# Antibody changes against an ANTAR domain-containing protein

The target is an ANTAR domain-containing protein from Kribbella steppae.

Target sequence: MTVDDHGGSDRQPDDELDHPLVDSRETAALREQATEVLARYHQIELAEAAMLLFVLAEYRDCSVDALAVEVLRKAAARRATPDEPAS

Starting antibody Fv, numbered sequentially along each chain: VH: EVQLVESGGALVQPGRSLRLSCAASGFTFSNSAMHWVRQAPGKGLEWVSGINASGSTTGYADSVKGRFTISRDNAKNSLYLQVNSLRAEDTALYYCVKSRFNDDEDLYRIHILGYWGQGTLVTVSS VL: DIVMTQFPLSLPVTPGEPASISCRSSQSLSPNGKVYFLDWYLQKPGQSPQLLIYLASNRFSGVPDRFSGSGSGTDFTLKISRVEAEDVGVYYCMQSFEGFTFGQGTRLEIK

This is the structural model for those sequences.
């Protein structure tokens, strides 16, 4: 095939390899982890936390996956504080 | 179990002031937005005021702006409503209310009136 | 300001029969047409209000599945599939999209 099927790529043979998304199972795992974080933080059940993840994404006008990453990053930052304030 | 116990309601004359208090327990008070809602005898519900978890953002119904001040003391797990220049139409049972979800100011603010106290009665009568 | 209007204001129901309560807002309660900031409360006689349904259709913890909420845009409905004696009280809708506004209430009574 002489004409590039992918358009815009100098050296790209397959569309799947050029996409920024890597693995739908990886993104699903991120959503599940974020859902668990939300469930613990808000003290709610997983089904409610999953709905809340979508509500937050819609409110923020961003993808659910982008919000899931932010939720996980924030949770990791909370655990990493070496000098906790006095209660 | 979320517990909210209001106090400070009284029978007072018009123009007087009261401070309403709400003692909170059974949850991390400093993570939660809080609200005051009132109900005049035999009438419906009216939202009065709200405050975010840190206390940095407050809101008021038009009917009470300039006369009422919401505040919180996170070290004492307590919510307050200073009610000044009281009028007959302020006569109501005042409820302390906790938001369903914890406040997440970095991501968003969603306020659902999930948990209600038993109320404290303010009666304004000459 | 958003105006919330409930229908009917009084609702007598025979036990075991369904009930339906409507709530209408003066403007859309959604930033995106997908999530609606409309909640339902029940105030039983002599009690504090209790949350039943939030964000139009989500049942709060402990609420029986005979309660359901639906709607979009400006029109919302609370349904009780089979009314029980304990369901007596005043039902309120509330919007939390722009400020906080309750409807007038619907008194549900057993006839």
């Amino acid at each position: 095939m002489t004409v590039d099927d992918h358009g815009g790529s100098d050296r790209q043979p397959d569309d799947e390899l050029d996409h920024p998304l890597v693995d739908s199972r990886e993104t699903a795992a991120l959503r599940e982890q974020a859902t668990e974080v939300l469930a613990r933080y808000h003290q709610i059940e997983l089904a409610e936390a999953a709905m809340l993840l979508f509500v937050l994404a819609e409110y923020r006008d961003c993808s659910v996956d982008a919000l899931a990453v932010e939720v996980l990053r924030k949770a990791a930052a909370r655990r990493a504080t070496p000098d906790e304030p006095a209660s | 179990e979320v517990q909210l116990v209001e106090s400070g309601g009284a029978l007072v004359q018009p123009g007087r002031s009261l401070r309403l208090s709400c003692a909170a327990s059974g949850f991390t008070f400093s993570n939660s937005a809080m609200h005051w809602v009132r109900q005049a005898p035999g009438k419906g519900l009216e939202w009065v005021s709200g405050i975010n978890a840190s206390g940095s953002t407050t809101g008021y119904a038009d009917s009470v702006k300039g006369r009422f001040t919401i505040s919180r003391d996170n070290a004492k797990n307590s919510l307050y409503l200073q009610v000044n220049s009281l009028r007959a139409e302020d006569t109501a049972l005042y409820y302390c209310v906790k938001s369903r979800f914890n406040d997440d100011e970095d991501l968003y603010r969603i306020h659902i009136l999930g948990y209600w106290g038993q109320g404290t009665l303010v009666t304004v009568s000459s | 300001d958003i105006v919330m209007t409930q229908f009917p204001l009084s609702l007598p129901v025979t036990p075991g029969e369904p009930a339906s309560i409507s709530c209408r807002s003066s403007q859309s309660l959604s930033p995106n047409g997908k999530v609606y900031f409309l909640d339902w409360y029940l105030q039983k006689p002599g009690q504090s209000p209790q949350l039943l349904i939030y964000l139009a259709s989500n049942r709060f913890s402990g609420v029986p599945d005979r309660f359901s909420g639906s709607g979009s845009g400006t029109d919302f409905t609370l349904k009780i599939s089979r009314v029980e004696a304990e369901d007596v009280g005043v039902y309120y809708c509330m919007q939390s999209f722009e400020g906080f506004t309750f409807g007038q209430g619907t008194r549900l009574e057993i006839k």

All structures and binding effects here are computed, not measured.

## Heavy F101N, light K34R and light L55D

For heavy F101N with light K34R and L55D, predicted binding is much lower, so the starting design remains the current lead. There, heavy Phe101 in CDR-H3 rests against target His42, Ile44, Glu48 and Leu52. Light Lys34 in CDR-L1 pairs with target Glu58, and light Leu55 in CDR-L2 covers target Met51 and Val55. The mutant cannot be placed reliably. Making hydrophobic contact residues polar is a plausible cause, though no change is isolated.

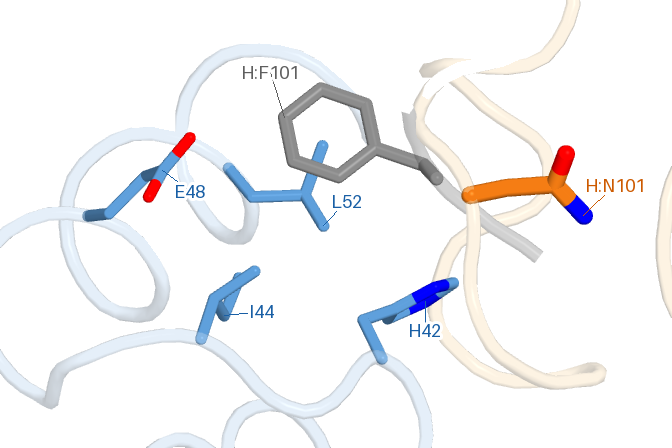
Heavy F101N is overlaid on the earlier pose (old side chain gray, new orange), beside target His42, Ile44, Glu48 and Leu52 (blue). Throughout, dashed lines are the polar contacts of just the one model drawn; the description keeps to bonds found in a majority of the models.

## Heavy R100P and light N32K

The computed effect of heavy R100P with light N32K is unfavorable, and neither is kept. In the current lead, heavy Arg100 in CDR-H3 forms a salt bridge with target Glu48, and light Asn32 in CDR-L1 hydrogen-bonds to target Glu58. Proline may distort the heavy loop, but the mutant's pose is too uncertain to tell.

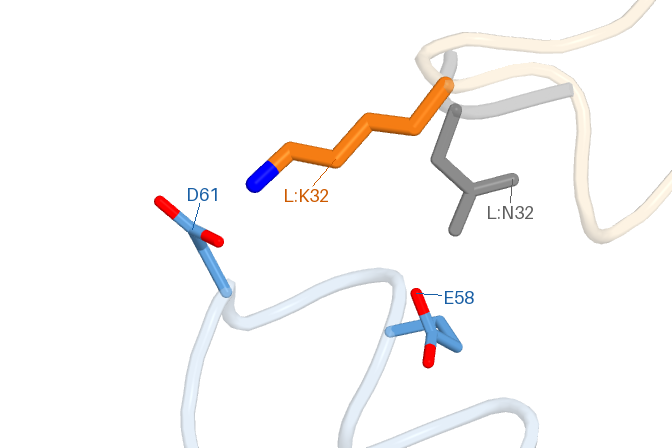
Light N32K is overlaid on the earlier pose near target Glu58 and Asp61.

## Heavy Y108F and R109K

With heavy Y108F and R109K in CDR-H3, the binder is now predicted to bind more readily, and becomes the current lead. Heavy Phe108 keeps the tyrosine's packing against target Leu56 and Tyr59, while heavy Lys109 loses the arginine's faint contact with target Tyr59. The pose shifts, bringing heavy Leu107 against target Glu70 and separating light Lys34 from target Glu58. These contacts do not clearly explain the gain.

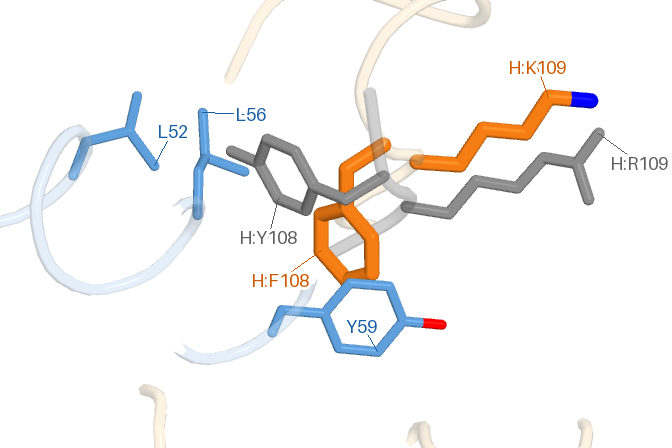
Heavy Y108F and R109K appear with target Leu52, Leu56 and Tyr59.

## Heavy L107G, heavy I110A and light Y54I

Heavy L107G and I110A with light Y54I are expected to leave the binder holding less tightly, and are dropped. In CDR-H3, heavy Gly107 loses the leucine's packing with target Glu70 and Lys74 and its backbone hydrogen bond to target Arg60. Heavy Ala110 no longer grazes target Leu56. In the framework, light Ile54 meets target Met51 but cannot replace the tyrosine's hydrogen bond to target Glu48. The pose moves, and any of these losses may contribute.

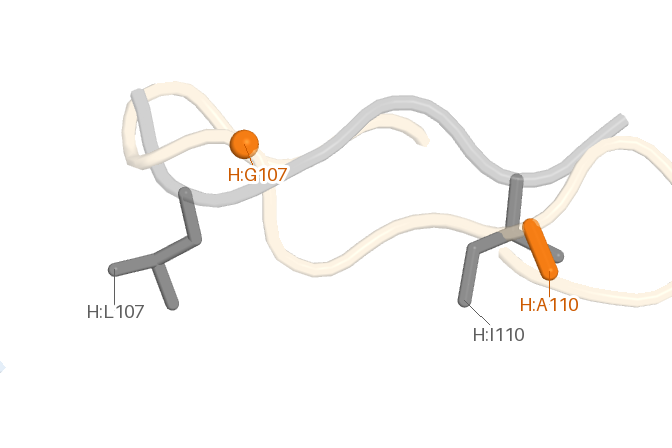
Heavy L107G and I110A are shown with the old binder laid onto the new pose.

## Heavy D104Y and light P31L

The mutant with heavy D104Y and light P31L looks like a step backward in the predictions, so the current lead stands. Heavy Asp104 in CDR-H3 lies against target Tyr41 and forms a salt bridge with target Lys74, whereas light Pro31 in CDR-L1 has no lasting contact. No dependable pose emerges. Replacing a small acid with a bulky neutral ring may be the cost.

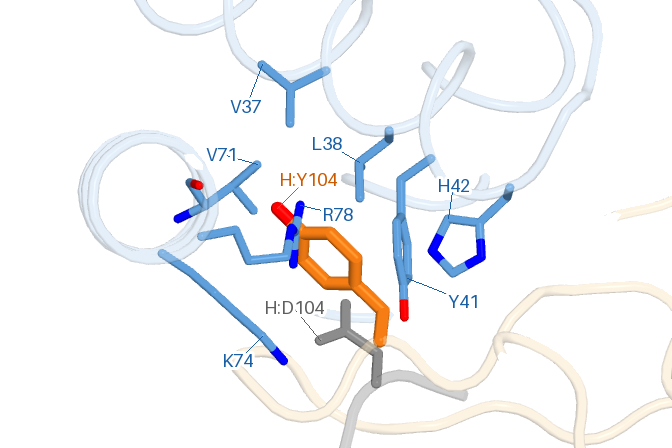
Heavy D104Y is overlaid on the earlier pose among target Val37, Leu38, Tyr41, His42, Val71, Lys74 and Arg78.

## Heavy N31H, S54D and R100L

For heavy N31H, S54D and R100L, predicted binding is higher, and all three enter the current lead. Heavy Leu100 gives up the salt bridge to target Glu48, only brushing it and target His42 and Ile44. Heavy His31 in CDR-H1 stays peripheral, and heavy position 54 in CDR-H2 still makes no stable contact. In the shifted pose, heavy Thr28 hydrogen-bonds to target Gln43 and heavy Phe108 reaches target Leu52, so the benefit may be indirect.

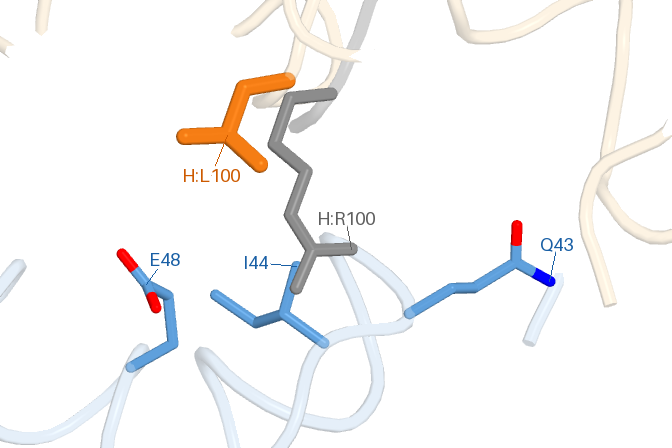
Heavy R100L appears with target Gln43, Ile44 and Glu48.

## Heavy F101L

The computed effect of heavy F101L is neutral, and the current lead keeps phenylalanine. Leucine still meets target His42 and Leu52 but not Ile44. Heavy Phe108 leaves target Leu52, while the CDR-H3 backbone gains hydrogen bonds to target Tyr59 and Arg60. A hydrophobic side chain without a ring appears sufficient here.

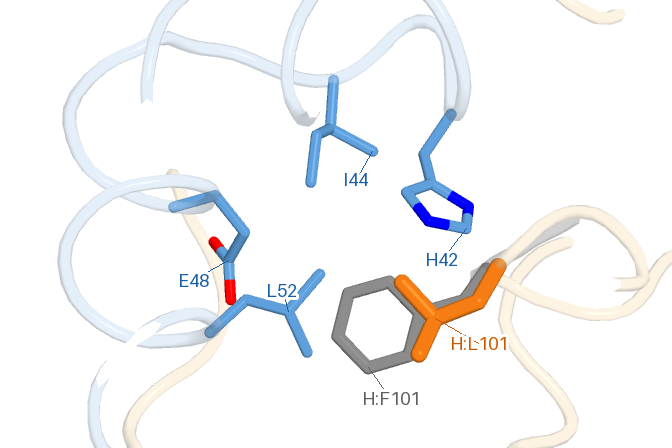
Heavy F101L appears with target His42, Ile44, Glu48 and Leu52.

## Light F60N

With light F60N in CDR-L2, the binder is predicted to bind less readily, so the change is discarded. The phenylalanine lies against target Glu48, and asparagine makes no steady contact. Although light Ser61 gains packing there, light Tyr54 loses its hold on that glutamate. The ring probably helps organize this patch.

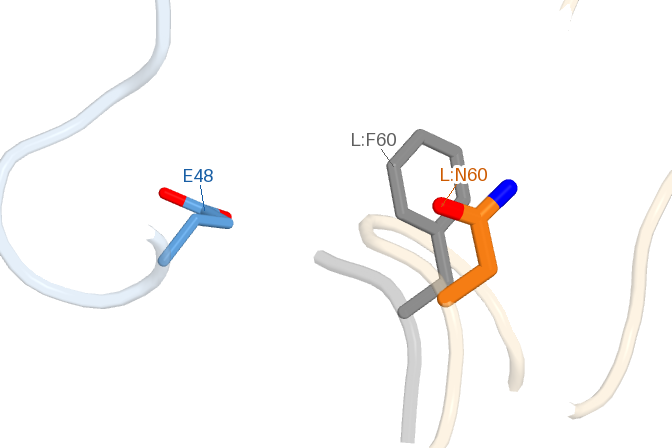
Light F60N is shown beside target Glu48.

## Light R59F

Light R59F in CDR-L2 is expected to leave the binder holding far less tightly, and the current lead is unchanged. Both side chains only skim target Glu48 and Met51, so direct contacts do not explain the drop. However, light Phe60 loses its packing and light Ser61 its hydrogen bond with target Glu48, suggesting a disturbed loop.

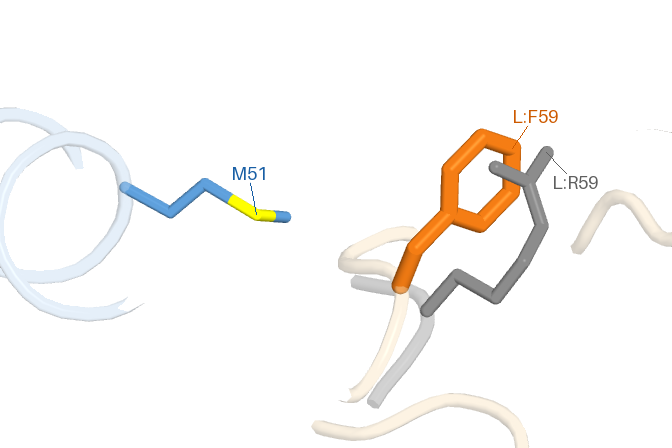
Light R59F is shown beside target Met51.

## Heavy K109W, light P31V and light Y54R

The mutant with heavy K109W and light P31V and Y54R looks like a large predicted step backward, and is set aside. Heavy position 109 and light position 31 lack stable contacts before and after. Light Arg54 replaces the tyrosine's hydrogen bond and packing at target Glu48 with a salt bridge, still touching target Met51. The pose shifts and heavy Ile110 leaves target Tyr59. The new charge pair apparently cannot offset the rearrangement.

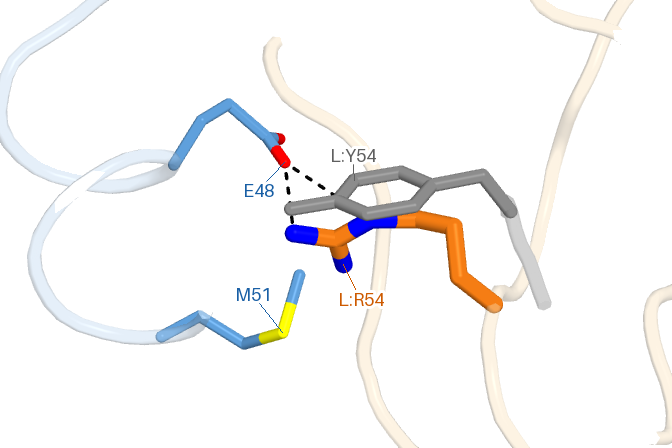
Light Y54R appears with target Glu48 and Met51.

## Heavy N102Q, L107W and K109L

For heavy N102Q, L107W and K109L, all in CDR-H3, predicted binding is much lower, and none is kept. Heavy Asn102 fits against target Tyr41 and His42, hydrogen-bonding to both. Heavy Leu107 meets target Lys74, and heavy Lys109 has no regular partner. The mutant has no trustworthy pose. A longer amide could spoil the hydrogen-bond geometry, or tryptophan could crowd the interface.

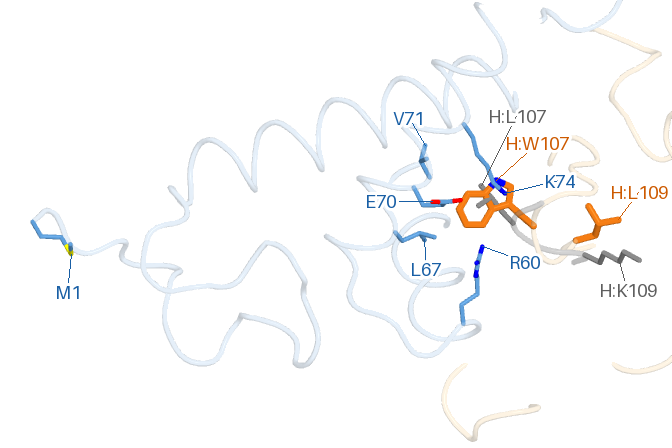
Heavy L107W and K109L are overlaid on the earlier pose near target Met1, Arg60, Leu67, Glu70, Val71 and Lys74.

## Light F37L

The computed effect of light F37L in CDR-L1 is unfavorable, so phenylalanine stays. Its ring packs against target Tyr59, a contact that leucine fails to maintain. Light Pro31 comes to touch that tyrosine instead, but seemingly does not make up for the aromatic pairing.

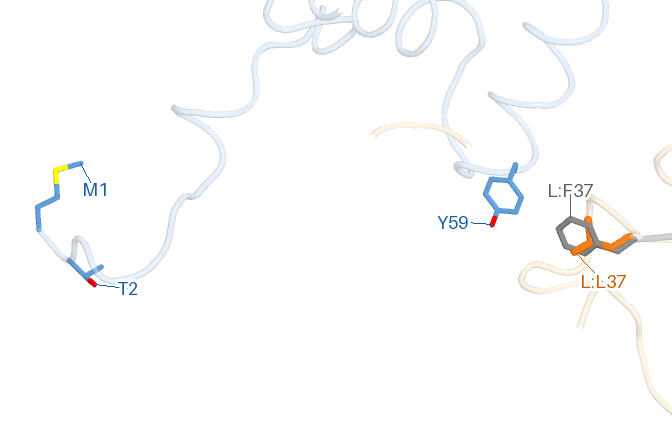
Light F37L appears with target Met1, Thr2 and Tyr59.

## Light Y54N

With light Y54N, the binder is predicted to bind less readily, and the current lead keeps tyrosine. That residue hydrogen-bonds to target Glu48 and packs against both it and target Met51, whereas asparagine scarcely reaches either. Heavy Phe108 and Ile110 also lose target Tyr59. Polarity alone seems insufficient without the ring's reach and surface.

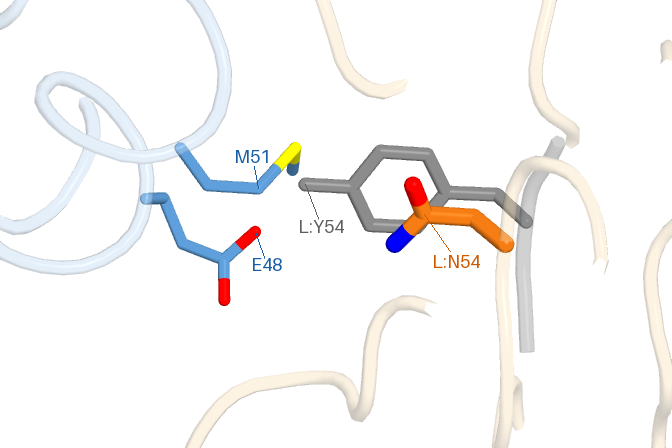
Light Y54N appears with target Glu48 and Met51.

## Heavy H31Y, heavy F101L and light F37L

Heavy H31Y and F101L with light F37L are expected to leave the binder holding about as tightly, and are not adopted. As before, heavy Leu101 loses target Ile44 and light Leu37 loses target Tyr59. Heavy Tyr31 now packs against target Tyr41, which histidine only grazes. Since light F37L alone is unfavorable, its companions appear to compensate, perhaps through this new aromatic contact.

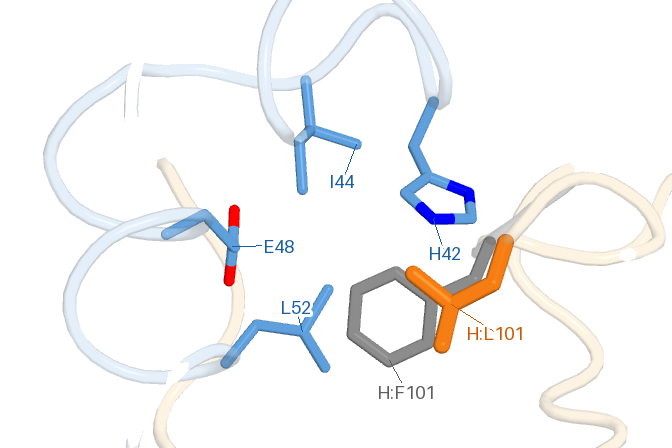
Heavy F101L is shown in this mutant with target His42, Ile44, Glu48 and Leu52.

## Heavy F108G

The heavy F108G mutant looks like an improvement in the predictions, and becomes the current lead. Phenylalanine contacts target His42, Leu52, Leu56 and Tyr59, while glycine merely brushes the last. Its neighbors, however, trade their packing against target Lys74 for new partners: heavy Asp106 forms a salt bridge with target Arg60, and heavy Leu107 covers target Leu56. The heavy Lys109 backbone also hydrogen-bonds to target Tyr59. Glycine's small size and flexibility may let the whole loop settle better.

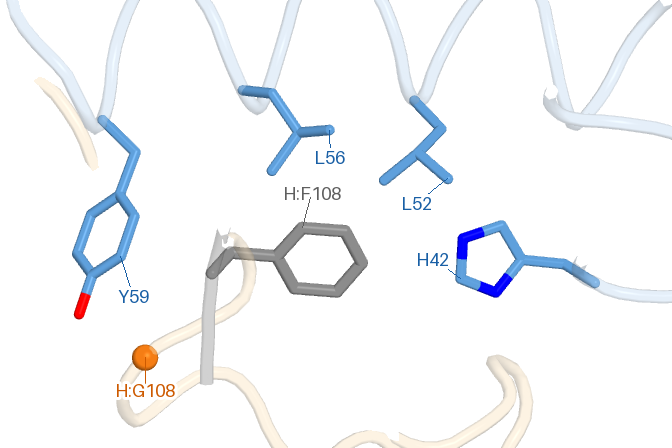
Heavy F108G appears with target His42, Leu52, Leu56 and Tyr59.

## Heavy I110L

For heavy I110L, predicted binding is much lower, so isoleucine is retained. Leucine loses the packing against target Tyr59, and the heavy Lys109 backbone bond to that residue goes too. Light Tyr54 also leaves target Met51. Because the side chains are isomers, shape is the likely issue: isoleucine branches closer to the backbone and may brace the loop.

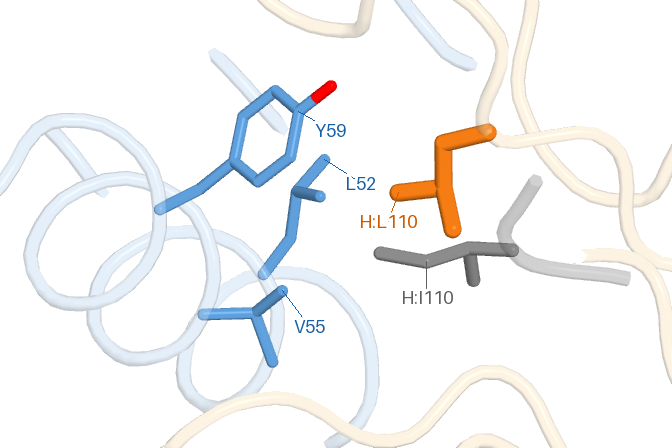
Heavy I110L appears with target Leu52, Val55 and Tyr59.

## Heavy L100K

The computed effect of heavy L100K is unfavorable, and the current lead stands. Where leucine makes only glancing contact, lysine packs against target Glu48 and forms a salt bridge with it. Yet light Tyr54 and Phe60 lose their packing on the same glutamate. A positive charge here may compete with the light chain's rings, costing more than it gains.

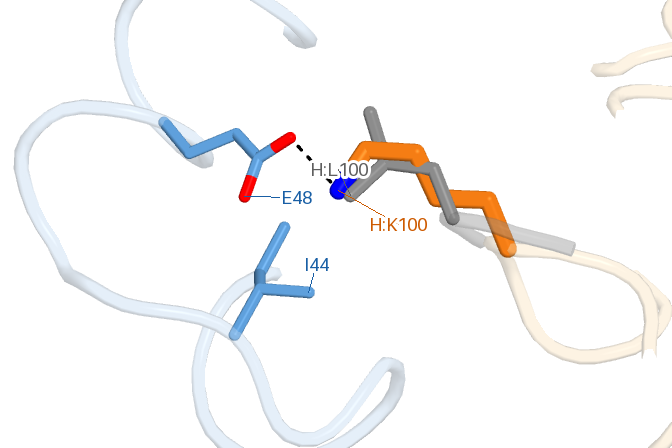
Heavy L100K appears with target Ile44 and Glu48.

## The final design

The best design is the heavy F108G mutant, predicted to bind far better than the start. Relative to the start, it carries heavy N31H, S54D, R100L, Y108G and R109K, with the light chain unchanged, and its interface is modelled with confidence.

Final sequence: VH: EVQLVESGGALVQPGRSLRLSCAASGFTFSHSAMHWVRQAPGKGLEWVSGINADGSTTGYADSVKGRFTISRDNAKNSLYLQVNSLRAEDTALYYCVKSLFNDDEDLGKIHILGYWGQGTLVTVSS VL: DIVMTQFPLSLPVTPGEPASISCRSSQSLSPNGKVYFLDWYLQKPGQSPQLLIYLASNRFSGVPDRFSGSGSGTDFTLKISRVEAEDVGVYYCMQSFEGFTFGQGTRLEIK

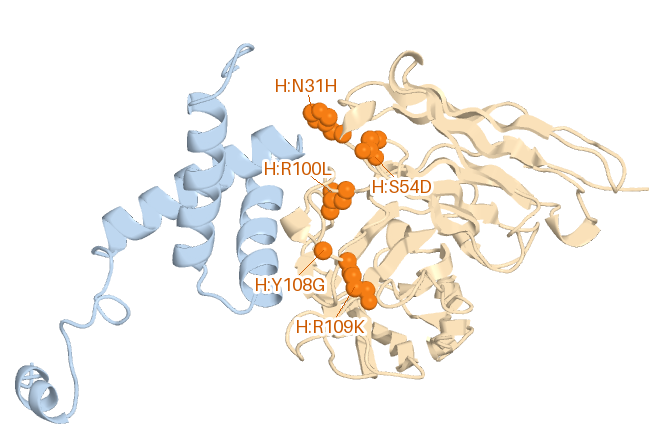
The final complex shows the target in pale blue and the binder in pale orange, with side chains that differ from the start as orange spheres.

## What this target wants from a binder

Around target Glu48 and Met51, the predictions favor aromatic packing: tyrosine at light 54, which also supplies a hydrogen bond, and phenylalanine at light 60, with light Arg59 retained. Nearby, heavy 100 fares better as leucine than as lysine.

Around target Tyr41, His42 and Leu52, they favor phenylalanine or leucine at heavy 101. Keeping the small polar heavy Asn102 and Asp104 also appears useful, although both are changed only in combinations.

At target Tyr59, they favor isoleucine at heavy 110 and phenylalanine at light 37, though losing the latter can be offset. Glycine is preferred at heavy 108, with acidic heavy Asp106 pairing with target Arg60 and Lys74, and hydrophobic heavy Leu107 covering target Leu56.

The predictions discourage making these hydrophobic contacts polar, or adding a salt bridge to target Glu48 at the expense of its aromatic neighbors. They appear to reward the fit of whole loops more than the contacts of any single side chain.